The target was an SGNH hydrolase-type esterase domain-containing protein from Methylophaga aminisulfidivorans. Its site consisted mostly of loops, with hydrophobic side chains interspersed among charged ones.

Target sequence: MSLIKTRQLKMTVLCVITVCLVACNNDKVDDKFSLSDDAVILALGDSLTYGTGAPKTESYPAILENLTGHQVINAGIPGEISQDGLQRLPKLLEEYQPTLVILCHGANDLIRRLDTKALEQNLSNMIDLIRQSGAEVLLVSVPELKFTLNNSPVYASVADKKSVRLEDDIIQIVESSLKSDLIHPNAQGYKLIAEEIADWIHYN

Starting minibinder, 76 residues: MPDLTPAEIAHIRKFFARALQVNGGDQEAAIDMFLEELRDFHRDGGDPDVPFAQKFDPEDPADVAALRALLKRLAQ

Co-folded model of the target and the binder:
Amino acid sequence: MSLIKTRQLKMTVLCVITVCLVACNNDKVDDKFSLSDDAVILALGDSLTYGTGAPKTESYPAILENLTGHQVINAGIPGEISQDGLQRLPKLLEEYQPTLVILCHGANDLIRRLDTKALEQNLSNMIDLIRQSGAEVLLVSVPELKFTLNNSPVYASVADKKSVRLEDDIIQIVESSLKSDLIHPNAQGYKLIAEEIADWIHYN
Amino acid sequence: MPDLTPAEIAHIRKFFARALQVNGGDQEAAIDMFLEELRDFHRDGGDPDVPFAQKFDPEDPADVAALRALLKRLAQ
């Protein structure tokens, strides 16, 4: 059983009664990406991107490709730290020329307790390279391995400083029934992740 | 050994199982990771959502020994 985050429920009871019938749709900021029909999406990351714990065809990049109809390049390398992801990114941008990069990286930095300021800088540098190539970026939060399973504050900090769109909730809400082991999603968990990411993309 | 509720034992078990997995089943590495997180927890001022961690002082050798013994039992 997954928890579905109820969008704006706290505010809806009071504000929606007054505005719901006419102006509710006008109050939302459109955060979605508009992609051309031939757009390429690059999924950059580690084991969560690679699809560890599920068949390759049921990784989130493969499912995202099926959901959106856009080519999605799976550039996940299990065990990779953010510094190595940063180093290989220029070649990936050149080779695939993506219009959107899904940046889901840093889990191994956090697990290994590497310097979080270095992680912040590596993510920021990746975002800069992506934008310089002409692509857009969706940053995806990664949880810390702590007694409380919460996303690392690094991702919100980077998203604020770089003014990038942030998917902040999906990985921490993957329940144990949606995992293949104690930390990796199963195929159903990867489907949930792909569906939440697909919600950031306008269908054309 | 502090008195632990079933929910607290479940929380300890869940974190320790994850620590074992990311350390390739190495019990001592997983115990070290648990103790490092306990030290970080206390250094950061604690969290009311983690009541078990407030019951163990990471600088008290008796508490550390009790926690090590519990974690070894949970690994069996």
């Amino acid at each position: 059983m997954s928890l579905i985050k109820t969008r704006q429920l706290k505010m809806t009871v009071l504000c929606v009664i007054t505005v719901c019938l006419v102006a509710c749709n006008n109050d939302k900021v459109d955060d979605k990406f508009s992609l051309s029909d031939d757009a390429v999406i690059l999924a950059l990351g580690d084991s969560l991107t690679y699809g560890t714990g599920a068949p390759k065809t049921e990784s989130y990049p493969a499912i995202l490709e099926n959901l959106t109809g856009h080519q999605v390049i799976n550039a996940g390398i299990p065990g990779e730290i953010s510094q190595d992801g940063l180093q290989r990114l220029p070649k990936l941008l050149e080779e695939y020329q993506p219009t959107l990069v899904i940046l889901c990286h840093g889990a191994n930095d956090l697990i290994r307790r590497l310097d979080t300021k270095a992680l912040e800088q590596n993510l920021s540098n990746m975002i800069d390279l992506i934008r310089q190539s002409g692509a857009e970026v969706l940053l995806v939060s990664v949880p810390e391995l702590k007694f409380t399973l919460n996303n690392s504050p690094v991702y919100a900090s980077v998203a604020d400083k770089k003014s990038v769109r942030l998917e902040d909730d999906i990985i921490q809400i993957v329940e144990s029934s949606l995992k293949s082991d104690l930390i990796h999603p199963n195929a159903q968990g990867y489907k949930l992740i792909a569906e939440e990411i697909a919600d950031w993309i306008h269908y054309n | 050994m502090p008195d632990l509720t079933p929910a607290e034992i479940a929380h300890i078990r869940k974190f320790f199982a994850r620590a074992l997995q990311v350390n390739g089943g190495d019990q001592e590495a997983a115990i070290d990771m648990f103790l490092e997180e306990l030290r970080d927890f206390h250094r950061d001022g604690g969290d009311p959502d983690v009541p078990f961690a407030q019951k163990f002082d990471p600088e008290d050798p008796a508490d550390v020994a009790a926690l090590r013994a519990l974690l070894k039992r949970l690994a069996q």

All structures were computed, and every binding outcome was judged from these models rather than measured.

At the start, the binder's first helix lay along target L145–F147 and D181–I183. Its second helix reached target R113, K146 and F147, and a binder loop also met F147. Each candidate introduced substitutions into the best design so far, the incumbent, and was compared with it.

## Candidate 1: F15N/F41A

Scoring F15N/F41A suggested much poorer binding. Binder F15, in the first helix, had rested against target L145, K146 and F147, and binder F41, in the second, against F147. The candidate could not be placed reliably on the target. Replacing both rings with a polar amide and a methyl group probably removed too much hydrophobic surface. The starting design was retained.

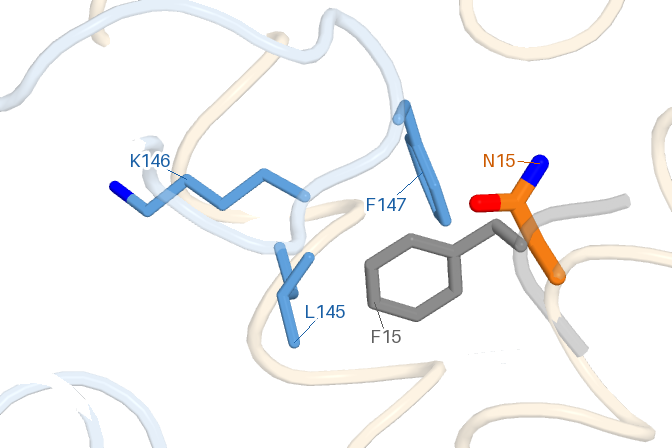
F15N beside target L145, K146 and F147, with the old side chain in gray, the new one in orange and target residues in blue. Throughout, dashed lines are the polar contacts of just the one model drawn; the text follows the consensus of the predictions, so the two can differ.

## Candidate 2: F15Y/F52V

Relative to the incumbent, F15Y/F52V greatly weakened the predicted association. Both phenylalanines had contacted target F147, with F52 approaching from the binder's loop. No dependable pose emerged, so the new contacts were unknown. The added hydroxyl at 15, the lost ring at 52, or both could have been responsible.

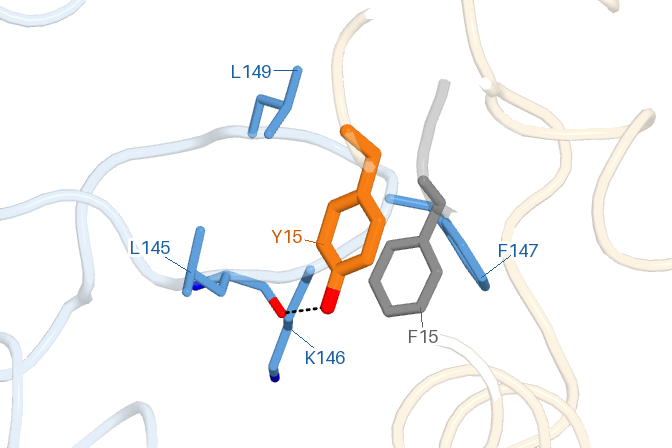
F15Y with target L145, K146, F147 and L149.

## Candidate 3: F15V/V50I

Given F15V/V50I, the binder was expected to bind worse. Binder V15 still touched target F147 but no longer reached L145 or K146. In the binder's loop, I50 kept F147 and added T148, while binder V22 gained target I183. These additions apparently did not compensate for the shorter reach of valine at 15.

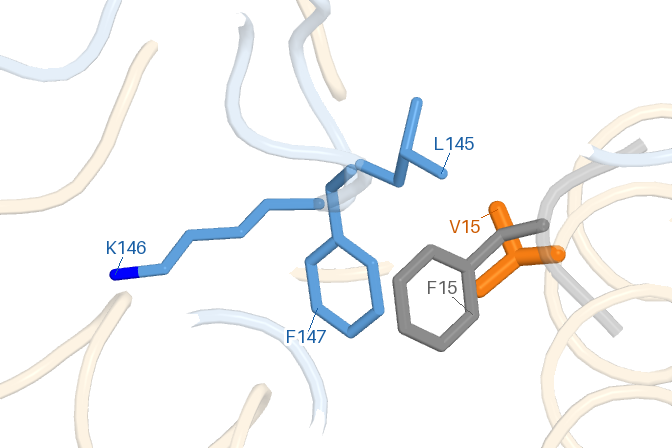
F15V with target L145, K146 and F147.

## Candidate 4: H11V/M33V

H11V/M33V, when placed in the incumbent, shifted predicted binding unfavorably. Binder H11, in the first helix, had hydrogen-bonded to the backbone of target F147, which valine's side chain could not do; V11 only grazed that residue. In the second helix, M33 had brushed target I111, R113 and L145, whereas V33 brushed only L145. The lost hydrogen bond was a plausible cause, although the pose also moved.

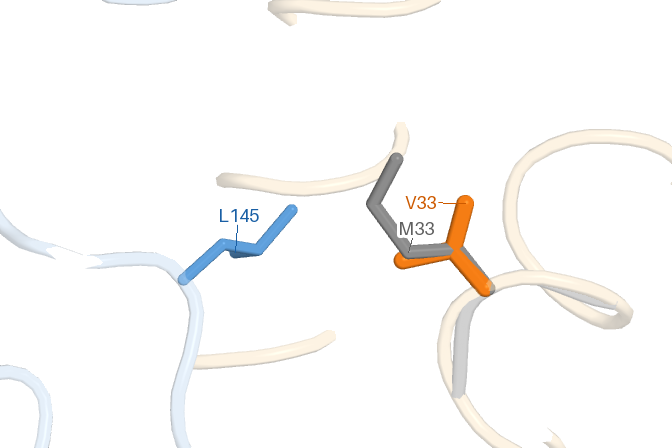
M33V near target L145, with the old binder superimposed on the new pose.

## Candidate 5: R18K/V50M

Scoring R18K/V50M suggested poorer binding. Binder R18, in the first helix, had lain against target L145 and I183, close to the like charge of K179. K18 remained positive and kept only L145. Binder M50 added target T148 to its F147 contact, and binder K14 gained L149. Losing I183 may have mattered, and a larger residue at 50 had again reached T148 without a net benefit.

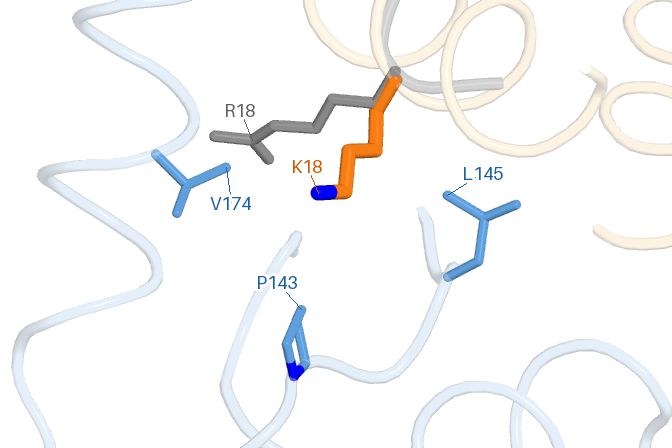
R18K with target P143, L145 and V174, with the old binder superimposed on the new pose.

## Candidate 6: D47P/A53M

Relative to the incumbent, D47P/A53M sharply weakened the modelled association. In the binder's loop, D47 had skimmed target T148 and A53 had sat against F147. The candidate had no trustworthy placement. Proline may have distorted the loop, or methionine may have crowded F147, but the modest original contacts did not settle the cause.

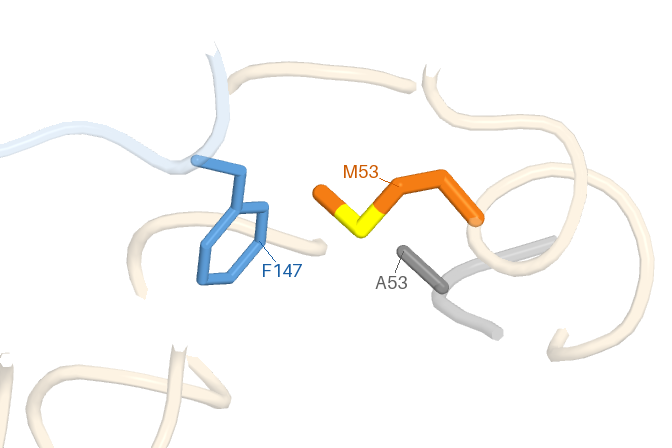
A53M beside target F147.

## Candidate 7: E37I/D40Y

With E37I/D40Y, the binder was predicted to bind far worse. In the second helix, binder E37 had formed salt bridges with target R113 and K146, lain against K146 and F147, and hydrogen-bonded to the F147 backbone. Binder D40 had also paired with R113. No reliable complex was obtained, plausibly because neither replacement offered a negative charge to this basic patch.

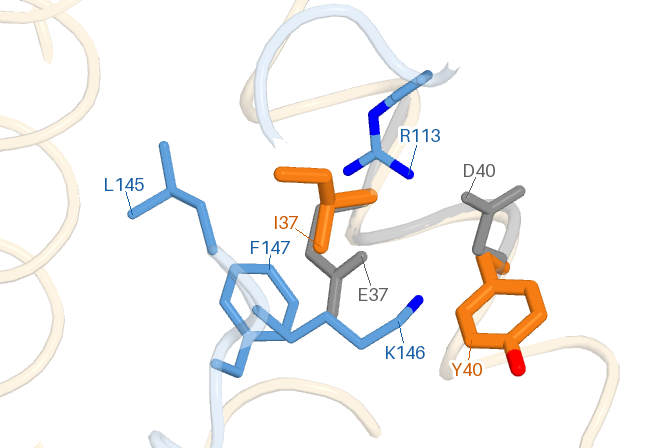
E37I/D40Y with target R113, L145, K146 and F147, with the variant superimposed on the earlier design's pose.

## Candidate 8: E37Y/D47S

E37Y/D47S, introduced into the incumbent, shifted predicted binding strongly for the worse. The pose was again uncertain, although binder D40 was retained this time. Because binder D47 had only skimmed target T148, the likelier cause was the exchange of the E37 carboxylate for a bulky neutral ring, unable to form salt bridges with target R113 and K146. The starting design remained the incumbent.

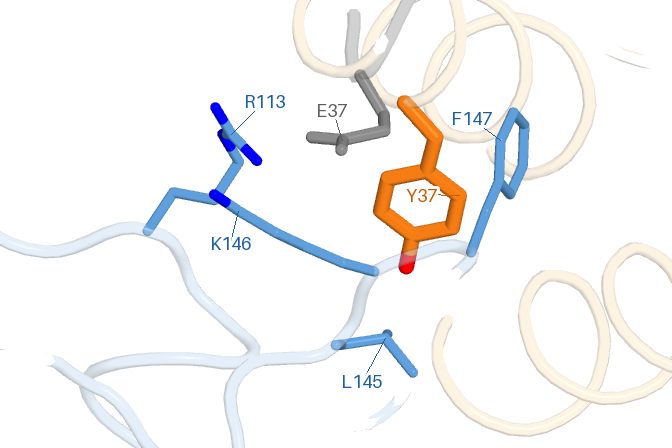
E37Y with target R113, L145, K146 and F147.

## Candidate 9: R18L/E36D

Scoring R18L/E36D suggested better binding. Binder L18 nestled against target L145, L149 and L182, where arginine had met L145 and I183, and it removed the positive charge near target K179. In the second helix, shortening E36 to D36 left only a faint contact with target R113. A neutral, aliphatic side chain among the target's leucines was the more plausible source of the gain, though it was not tested alone. Both substitutions were carried forward.

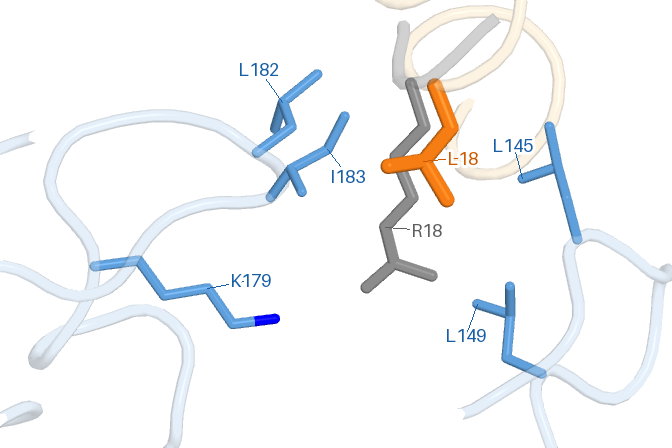
R18L with target L145, L149, K179, L182 and I183.

## Candidate 10: F34L/D36Y

Relative to the incumbent, F34L/D36Y weakened the predicted association. Binder L34, in the second helix, still touched target F147, as phenylalanine had, and binder Y36 made fuller contact with R113 than aspartate had. The contacts therefore did not explain the decline. Leucine may have fitted F147 less closely, or the lost negative charge near R113 may have mattered.

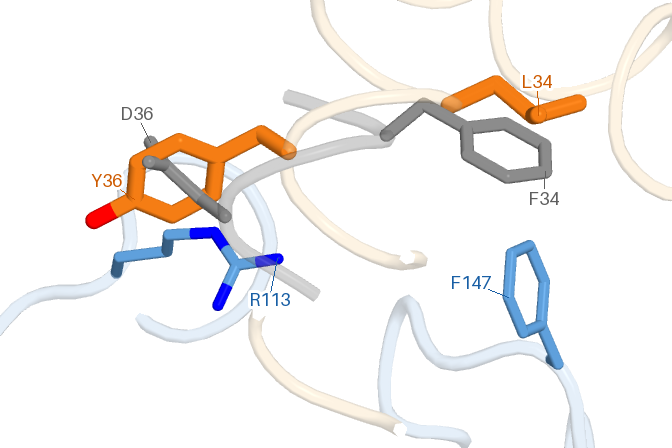
F34L/D36Y with target R113 and F147.

## Candidate 11: K14Y/F41H

Given K14Y/F41H, the binder was expected to bind better. In the first helix, binder K14 had only marginal contact with target L149, whereas Y14 lay against both L149 and L182. Binder H41 preserved the contact with target F147, so a smaller, more polar ring appeared acceptable there. The broad tyrosine ring probably helped by covering the target's leucines, although the two effects were not separated. This candidate became the incumbent.

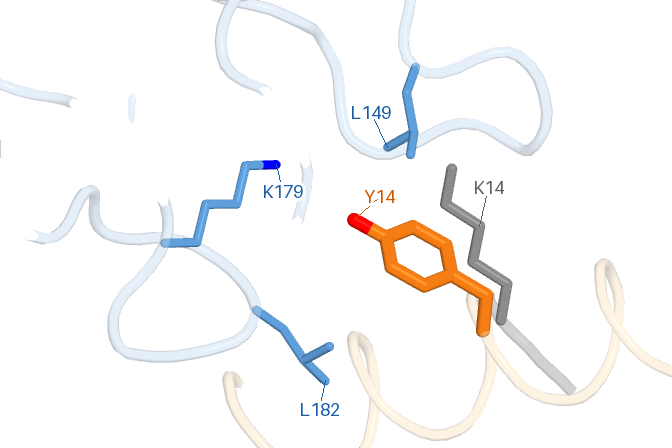
K14Y with target L149, K179 and L182.

## Candidate 12: L18Y/F52L

L18Y/F52L, when placed in the incumbent, caused a large unfavorable shift in predicted binding. Binder L18 had fitted among target L145, L149 and L182, and binder F52 had bordered F147. The models gave no credible pose. Tyrosine may have been too bulky for the space at 18, while leucine at 52 gave up an aromatic partner for F147.

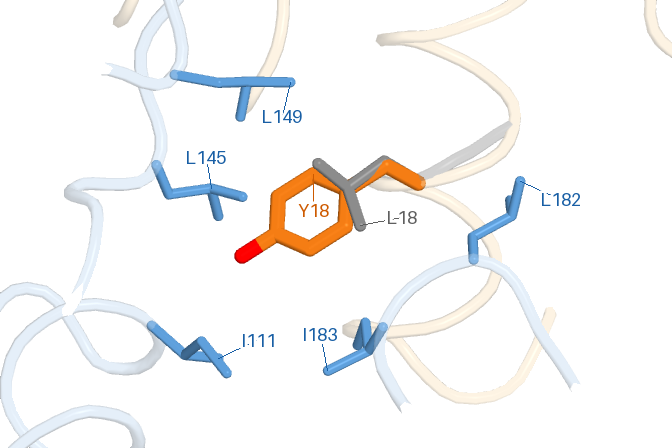
L18Y with target I111, L145, L149, L182 and I183, with the variant superimposed on the earlier design's pose.

## Candidate 13: Y14L/E37D

Scoring Y14L/E37D suggested poorer binding. Binder L14 lost target L149 and only grazed L182. Binder D37 still touched K146 and F147, but lost the hydrogen bond to the F147 backbone and formed its salt bridge with R113 instead of K146, which paired with binder D40.

Elsewhere, binder F15 traded target K146 for T148, and binder Q21 lost its packing against D181 and its hydrogen bond to the L182 backbone. Keeping the charge at 37 and a hydrophobic residue at 14 did not suffice, suggesting that reach mattered at one or both.

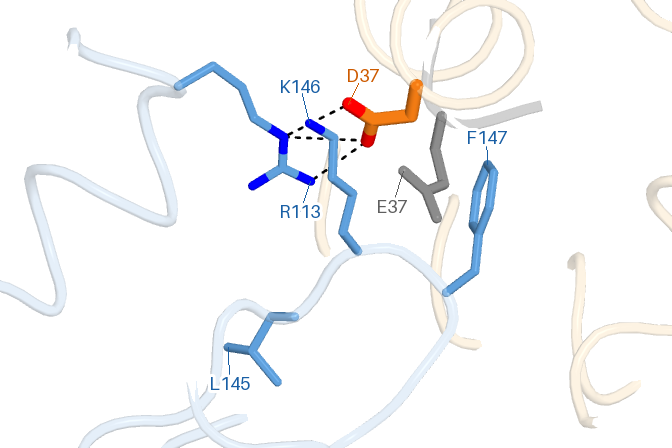
E37D with target R113, L145, K146 and F147.

## Candidate 14: A19L/Q54P

Relative to the incumbent, A19L/Q54P strengthened the predicted association. Binder A19, in the first helix, had made no consistent contact, whereas the longer L19 reached target L145. Position 54, in the binder's loop, had no lasting contact as either glutamine or proline. Added hydrophobic packing offered the simplest explanation, although proline might have stiffened the loop. Both substitutions were carried forward.

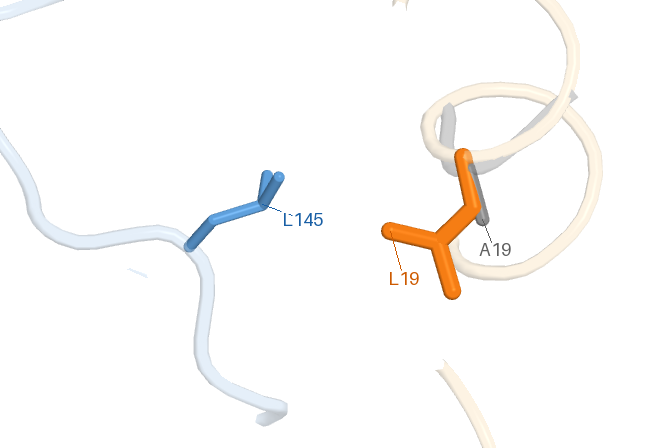
A19L beside target L145.

## Candidate 15: F15L/F52Y

With F15L/F52Y, the binder was predicted to bind much worse. In the incumbent, binder F15 spanned target L145, K146, F147 and L149, and binder F52 adjoined F147. The candidate could not be positioned with confidence. Leucine may have underfilled the space at 15, and the hydroxyl at 52 may have been poorly accommodated.

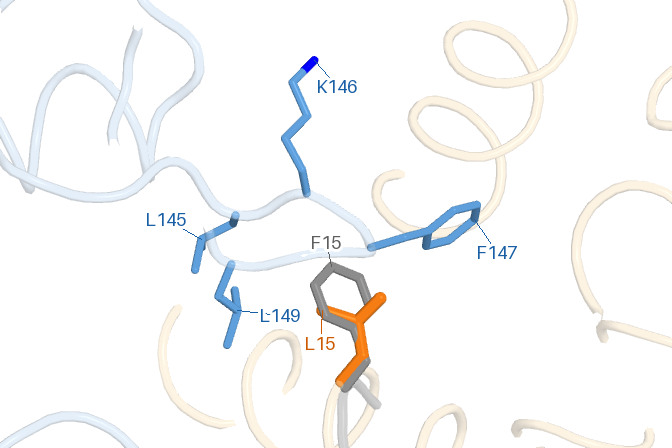
F15L with target L145, K146, F147 and L149.

## Candidate 16: F15Y/F52I

F15Y/F52I, introduced into the incumbent, shifted modelled binding heavily for the worse. Binder Y15 kept the contacts of phenylalanine and added a hydrogen bond to the target F147 backbone, but binder I52 no longer held F147. Binder H11 and I12 gained packing against F147, and Y14 hydrogen-bonded to target K179.

Binder Q21, however, lost its contacts with target D181 and its hydrogen bond to the L182 backbone. The losses at 21 and 52 may have outweighed the new contacts. The incumbent was retained.

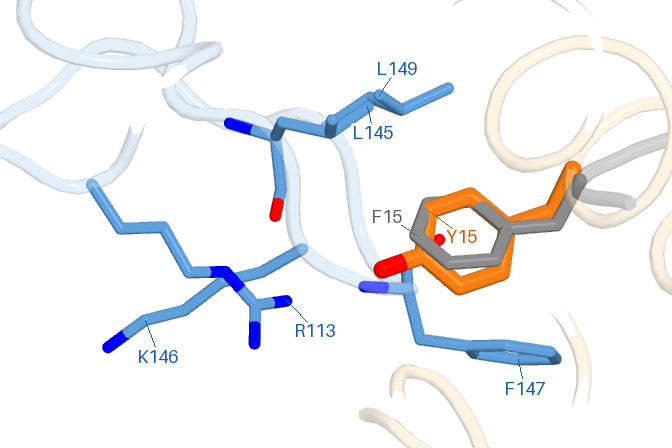
F15Y with target R113, L145, K146, F147 and L149.

## Final design and target preferences

The best design was candidate 14, which differed from the start by K14Y/R18L/A19L/E36D/F41H/Q54P. Its interface was modelled with confidence, and its predicted binding was far better than that of the starting design.

Final sequence: MPDLTPAEIAHIRYFFALLLQVNGGDQEAAIDMFLDELRDHHRDGGDPDVPFAPKFDPEDPADVAALRALLKRLAQ

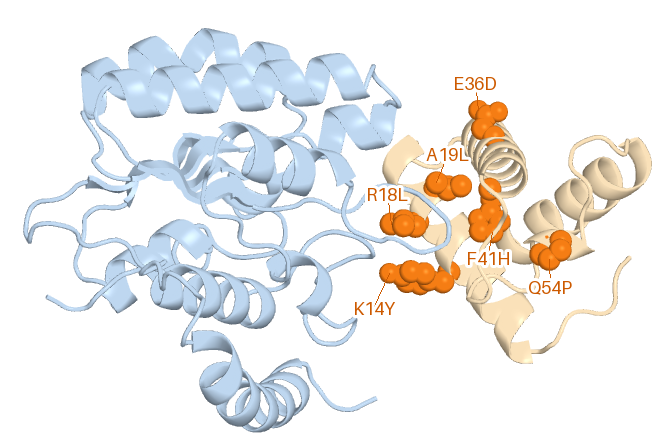
The whole final complex, with the target in pale blue, the binder in pale orange and side chains that differ from the start as orange spheres.

Because substitutions came in pairs, preferences at single positions remained inferences. The predictions favored enclosing target F147 with binder F15, F34, L38, V50 and F52, together with a ring at 41, where histidine served. Every candidate that replaced F15 or F52 fared worse, even with tyrosine. Over target L145, L149, L182 and I183, the models favored a hydrophobic face on the first helix, comprising tyrosine at 14, leucines at 18 and 19, and the original V22, which also met target I111.

The favored polar contacts were hydrogen bonds from binder H11 and E37 to the target F147 backbone and from binder Q21 to target D181 and the L182 backbone, along with salt bridges from binder E37 to target K146 and binder D40 to target R113. The predictions argued against shortening or neutralizing E37, placing a positive charge or a bulky ring at 18, or gaining peripheral contacts at the expense of those around target F147 and L182.